Researcher: What surface does this nanobody cover on its target, a DUF2141 domain-containing protein from Algoriphagus?

Target: MLNWLFILSILVLNLNTQGSIPEIILQVKHANSDEGWIRVLVFSDPKGFPDQIEKAMKSYSIKPKNKSIELDLSDIPEGRYAITAIHDEDGNGKLTTNSLGYPLEKYGFSNNPKVYFSSPSFEKVAIQVGKTSKRILINLH

Starting binder: QVQLVESGGGLVQAGGSLRLSCAASGFIFFIHGMAWYRQAPGKEREWVAAISTDGGLTKYADSVKGRFTISRDNAKNTVYLQMNSLKPEDTAVYYCYVKSSGDYWGQGTQVTVSA

Predicted complex (target, then binder):
Amino acid sequence: MLNWLFILSILVLNLNTQGSIPEIILQVKHANSDEGWIRVLVFSDPKGFPDQIEKAMKSYSIKPKNKSIELDLSDIPEGRYAITAIHDEDGNGKLTTNSLGYPLEKYGFSNNPKVYFSSPSFEKVAIQVGKTSKRILINLH
Amino acid sequence: QVQLVESGGGLVQAGGSLRLSCAASGFIFFIHGMAWYRQAPGKEREWVAAISTDGGLTKYADSVKGRFTISRDNAKNTVYLQMNSLKPEDTAVYYCYVKSSGDYWGQGTQVTVSA
Repeated sequence: MLNWLFILSILVLNLNTQGSIPEIILQVKHANSDEGWIRVLVFSDPKGFPDQIEKAMKSYSIKPKNKSIELDLSDIPEGRYAITAIHDEDGNGKLTTNSLGYPLEKYGFSNNPKVYFSSPSFEKVAIQVGKTSKRILINLH
Repeated sequence: QVQLVESGGGLVQAGGSLRLSCAASGFIFFIHGMAWYRQAPGKEREWVAAISTDGGLTKYADSVKGRFTISRDNAKNTVYLQMNSLKPEDTAVYYCYVKSSGDYWGQGTQVTVSA
């Protein structure tokens, strides 16, 4: 009886540990419209941040709904990341640096820094992805 | 590849005007603030003007306030420097600058103001 309770307790702990994959959800809000795409660039390294697409670890293009998206990032390894989000409202279905930015484009970064004259540093916008679930909010401006 | 290409420099008499242009490519222009710097012979490069991402905020060095105007056209990926009431002391190579994934400079355009 006691031996079975101990075995069950170990099995439950192991199942909870192995079955407890952290959920990482990115929400991007305040697009101008549901037109075009919200483009998401994930950087694991300061090189290429904020906008060198070929240097992003991952990139995503999601059709906005209700001027927002939710994006499942749960497959991202543990680490520090900087995230750039851009509403490419009149996009041609292809993400390139020269095709972004006009006429009504909005943008944002992880940690929602204030941006005036220069892009934020990787360090100012970096978020930690660890073993715990996390929701990340980016407000477009 | 980030590129900044200045144009519009030249020789002008004191009191005259010039408009500099900087065509930008290889980065997402509208998410970056832009700046102009200049370097006179034998002097350190000095900041002249800066403009915010949407063009809503501008800053100027004291030596150029009221004479120079920075502007941008995000549709054309271009930043401008309108230089009025030019003085011989404005003689310099003028550089366009952006801080993006690194520090990027144009090749510069020469402005020469004669007495």

Modeller: It covers several loops and the strands beside them, mixing aromatic and aliphatic side chains with polar ones. Every structure and effect here is computed rather than measured, with outcomes resting on how a prediction model rates the interface. Numbering runs sequentially along each chain, not by an antibody scheme. Each mutant is compared with the template, the best design so far.

Researcher: In the binder's CDR1, Ile31 rests against the target's Pro50, Asp51 and Tyr107. What does Ile31Val do?

Modeller: The calculation strongly disfavors it, and gives no reliable pose. Valine is just one carbon shorter, which suggests a close fit here.

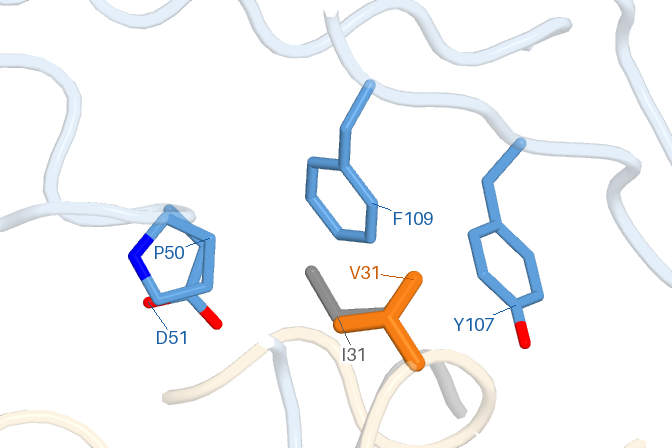
Ile31Val near the target's Pro50, Asp51 and Tyr107, with the old side chain gray, the new one orange and target residues blue. Dashes in these pictures mark polar contacts in a single prediction; a bond that most other predictions lack is treated as absent in the text.

Researcher: Gly33, also in CDR1, makes a backbone hydrogen bond with the target's Phe117. What about Gly33Pro?

Modeller: That is strongly favored and becomes the template. Proline lies against the target's Tyr116, Phe117 and Ser118. The binder's His32 and Thr53 lose some hydrogen bonds, while its Lys99 gains one to the target's Ser119. The compact ring probably fills space and stiffens the loop, outweighing those losses.

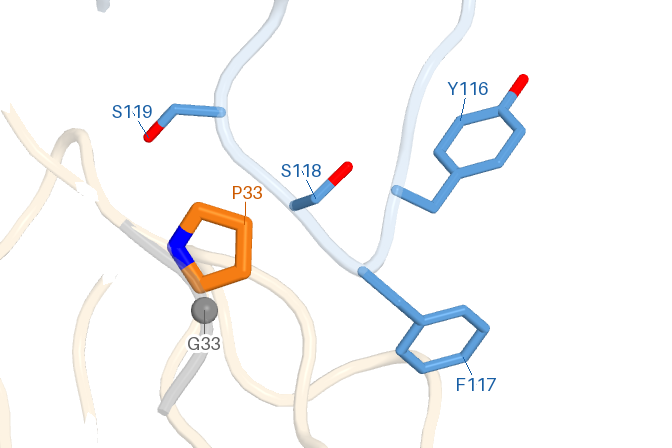
Gly33Pro beside the target's Tyr116, Phe117 and Ser118.

Researcher: In CDR2, Thr53 touches the target's Tyr107 and hydrogen-bonds to it. How does Thr53Phe fare?

Modeller: It is heavily disfavored, with no dependable placement. Phenylalanine has no hydroxyl for that bond and may also be too large.

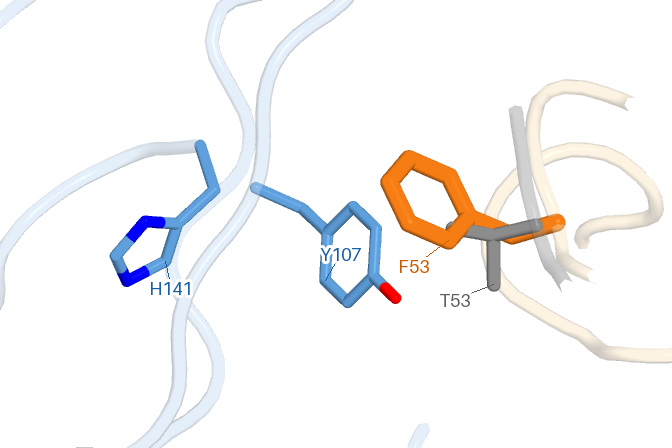
Thr53Phe near the target's Tyr107 and His141.

Researcher: Lys99 in CDR3 bonds through its backbone to the target's Ser119. And Lys99Asn?

Modeller: The calculation is indifferent, so lysine stays. Asparagine keeps the bond, as expected for a contact that needs no particular side chain.

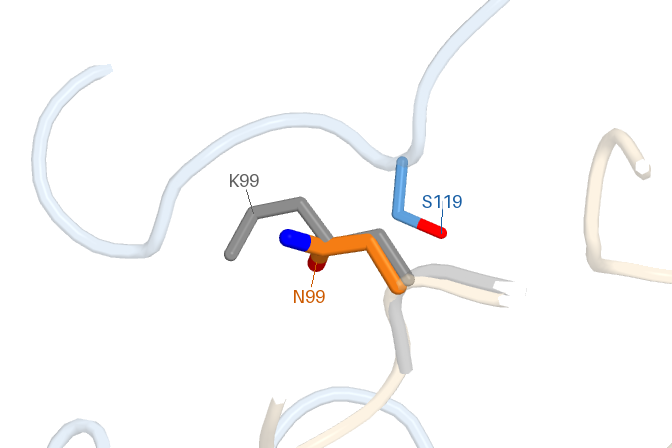
Lys99Asn with the target's Ser119.

Researcher: Tyr104, further along CDR3, has no consistent contact with the target. What comes of Tyr104Asn?

Modeller: It comes out about level, and tyrosine is kept. Asparagine also stays clear of the target. The binder's Ser101 gains hydrogen bonds to the backbone of the target's Gly48 and Phe49, without evident benefit.

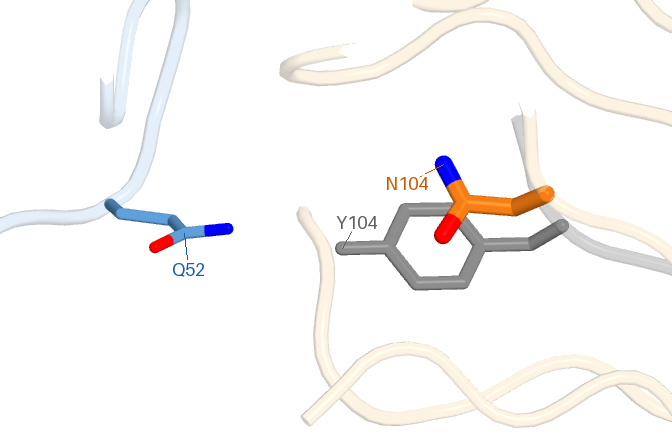
Tyr104Asn and the target's Gln52.

Researcher: Ile31 now sits against the target's Pro50, Ile86 and Tyr107. What happens with Ile31Phe?

Modeller: This mutant is sharply disfavored, and its pose is uncertain. With both a smaller and a larger hydrophobic residue faring badly, the site seems to select for isoleucine's shape.

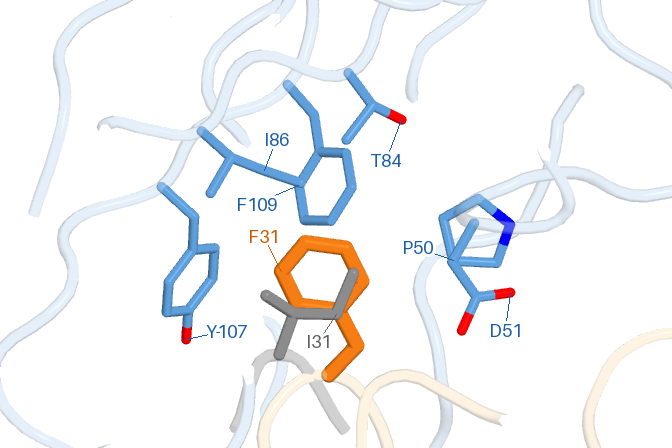
Ile31Phe among the target's Pro50, Ile86 and Tyr107.

Researcher: Its neighbor Phe30 contacts the target's Ile86, Glu105 and Tyr107. How about Phe30Ile?

Modeller: The calculation disfavors it. Of those partners only Glu105 remains, though the binder's Ile31 picks up the target's Asp51. The ring's reach is probably needed to cover the two hydrophobic residues.

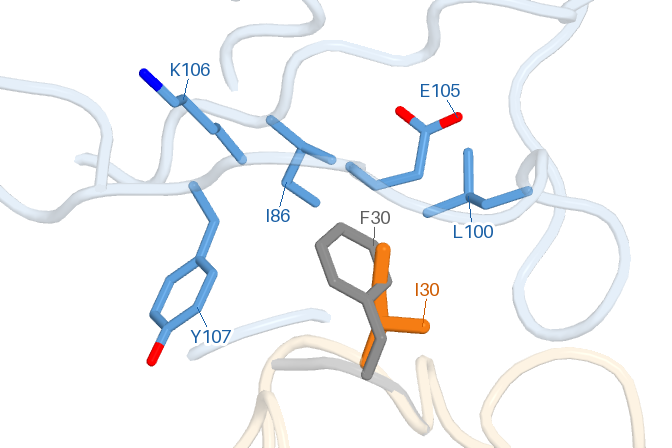
Phe30Ile near the target's Ile86, Glu105 and Tyr107.

Researcher: Ser100 in CDR3 hydrogen-bonds to the target's Asp51. What is the result for Ser100Leu?

Modeller: It is disfavored by a wide margin. Leucine finds no lasting contact, and the binder's Ile28 and Ser101 lose the target's Leu100 and Gly48, respectively. The binder's His32 regains bonds to the target's Asp51 and Ser119, but these apparently cannot make up for replacing a small donor beside a carboxylate with a nonpolar group.

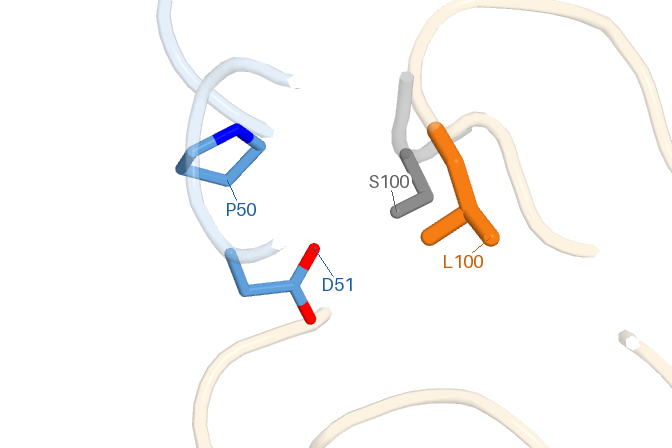
Ser100Leu beside the target's Pro50 and Asp51.

Researcher: Back at Thr53, with its bond to the target's Tyr107, what does Thr53Gly give?

Modeller: A strongly disfavored mutant. Glycine only grazes the target's Tyr107 and Tyr116. Both replacements here remove the hydroxyl, so that bond probably matters, along with threonine's fit.

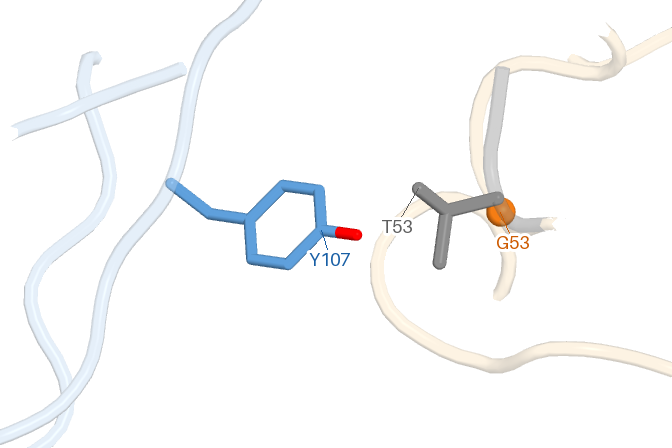
Thr53Gly with the target's Tyr107.

Researcher: Phe29 in CDR1 has no regular partner on the target. What about Phe29Glu?

Modeller: The calculation disfavors it heavily and settles on no trustworthy pose. The contacts don't explain this. Phenylalanine may support the loop's shape, or the added negative charge may be unwelcome.

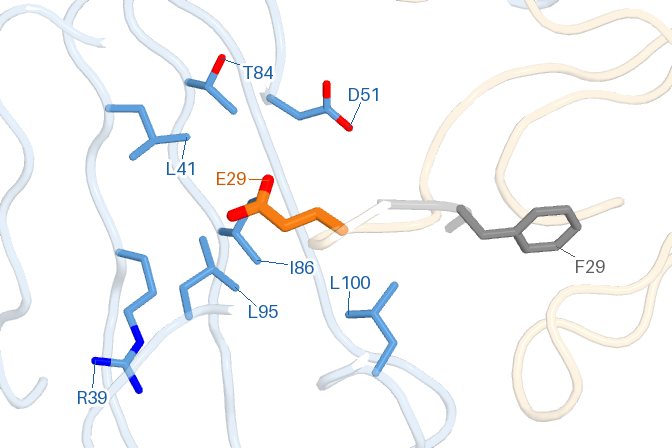
Phe29Glu laid onto the template's pose, with the target's Asp51, Ile86 and Leu100.

Researcher: Ser52 in CDR2 just brushes the target's Tyr116 and Phe117. How does Ser52Leu do?

Modeller: It is strongly disfavored. Leucine does settle against both rings, but the binder's Pro33 and Leu57 lose their hold on Tyr116. Its branched shape may displace neighbors that were already well placed.

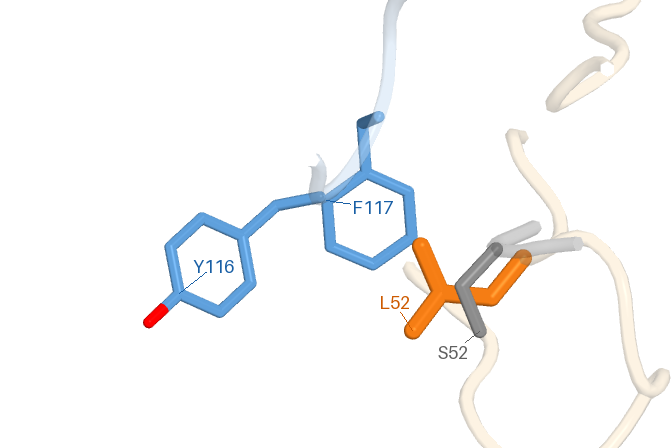
Ser52Leu beside the target's Tyr116 and Phe117.

Researcher: Phe27 in CDR1 makes only glancing contact with the target's Asp51 and Thr97. And Phe27Lys?

Modeller: Heavily disfavored, with no clear docking position. Such faint contacts hardly account for that, so the ring may help organize CDR1.

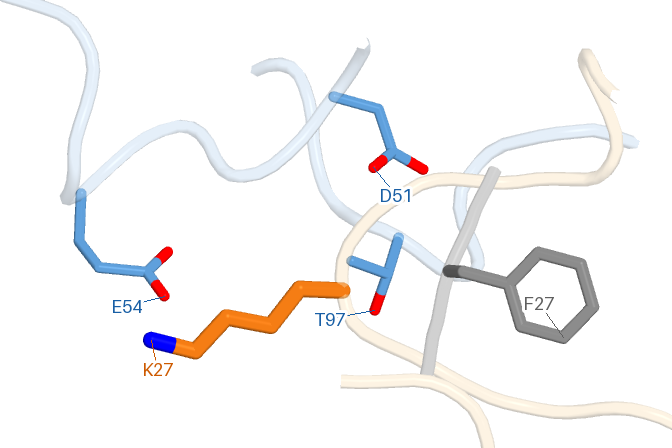
Phe27Lys laid onto the template's pose, near the target's Asp51, Glu54 and Thr97.

Researcher: Lys59 in CDR2 lies against the target's Phe117. What follows from Lys59Phe?

Modeller: The calculation strongly disfavors this swap and cannot place the binder reliably. Lysine's flexible chain can lie along an aromatic face, in a spot where a rigid ring may not fit.

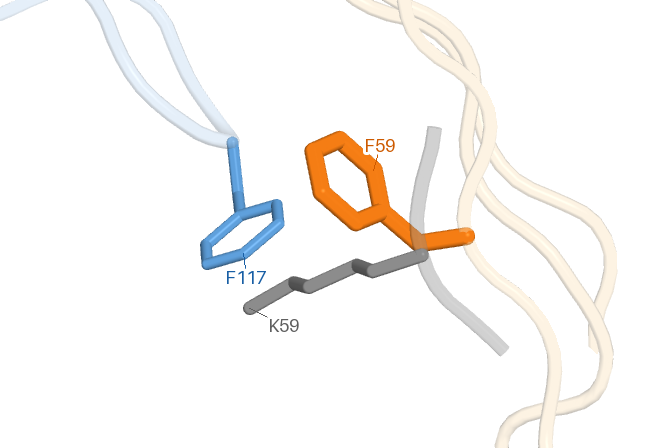
Lys59Phe with the target's Phe117.

Researcher: Pro33 contacts the target's Tyr116, Phe117 and Ser118. What does Pro33Tyr do?

Modeller: It is disfavored, and by a lot. Tyrosine keeps those partners, adds the target's Val115 and Ser119, and hydrogen-bonds to the Val115 backbone. Broader contact apparently cannot replace proline's compactness and backbone restraint.

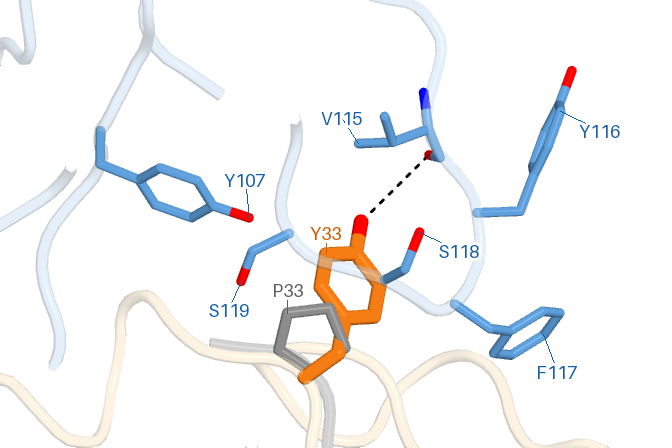
Pro33Tyr along the target's loop from Val115 to Ser119.

Researcher: And Pro33Leu, facing that same target loop?

Modeller: Also strongly disfavored, this time without a credible pose. Proline beats glycine, tyrosine and leucine here, pointing to its particular geometry more than hydrophobicity alone.

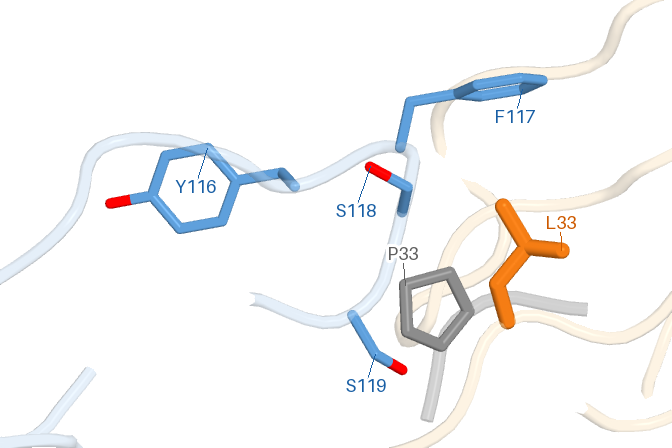
Pro33Leu near the target's Tyr116, Phe117 and Ser118.

Researcher: Returning to Ser52 and its light touch on the target's Tyr116 and Phe117, what about Ser52Arg?

Modeller: The calculation favors it, and it becomes the template. Arginine rests on Tyr116, while the binder's Pro33 keeps its partners and gains the target's Val115. Unlike leucine, this long, flexible side chain can probably reach the ring without dislodging its neighbors.

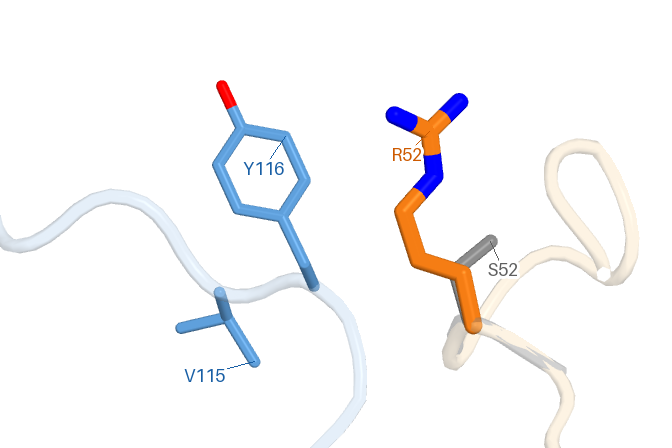
Ser52Arg with the target's Val115 and Tyr116.

Researcher: Which design comes out best overall?

Modeller: The one carrying Gly33Pro and Ser52Arg. It is strongly favored over the start and has a confidently predicted interface, though actual binding is unknown.

Final binder: QVQLVESGGGLVQAGGSLRLSCAASGFIFFIHPMAWYRQAPGKEREWVAAIRTDGGLTKYADSVKGRFTISRDNAKNTVYLQMNSLKPEDTAVYYCYVKSSGDYWGQGTQVTVSA

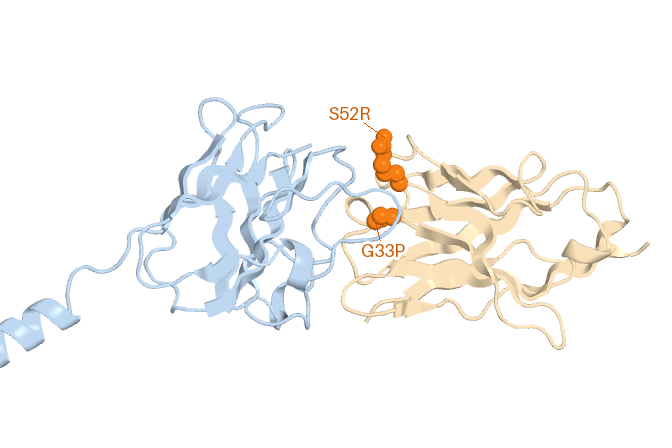
The final complex, with the target pale blue, the binder pale orange and the side chains that differ from the start as orange spheres.

Researcher: So what does this target want from a binder?

Modeller: The predictions favor closely fitted hydrophobic side chains over the target's Pro50, Ile86 and Tyr107, supplied by the binder's aromatic Phe30 and branched Ile31, with Ile28 alongside. Against the target's loop from Val115 to Ser118, they favor a compact proline at binder position 33 and flexible arginine and lysine at 52 and 59. They also favor small hydroxyl residues at binder positions 53 and 100, bonding to the target's Tyr107 and Asp51.

Binder positions 99 and 104 tolerate asparagine. The changes to avoid, by these predictions, are resizing Ile31, enlarging Pro33, putting leucine at 52 or a ring at 59, removing either hydroxyl, and trading Phe27 or Phe29 for charged residues, however little those rings touch the target.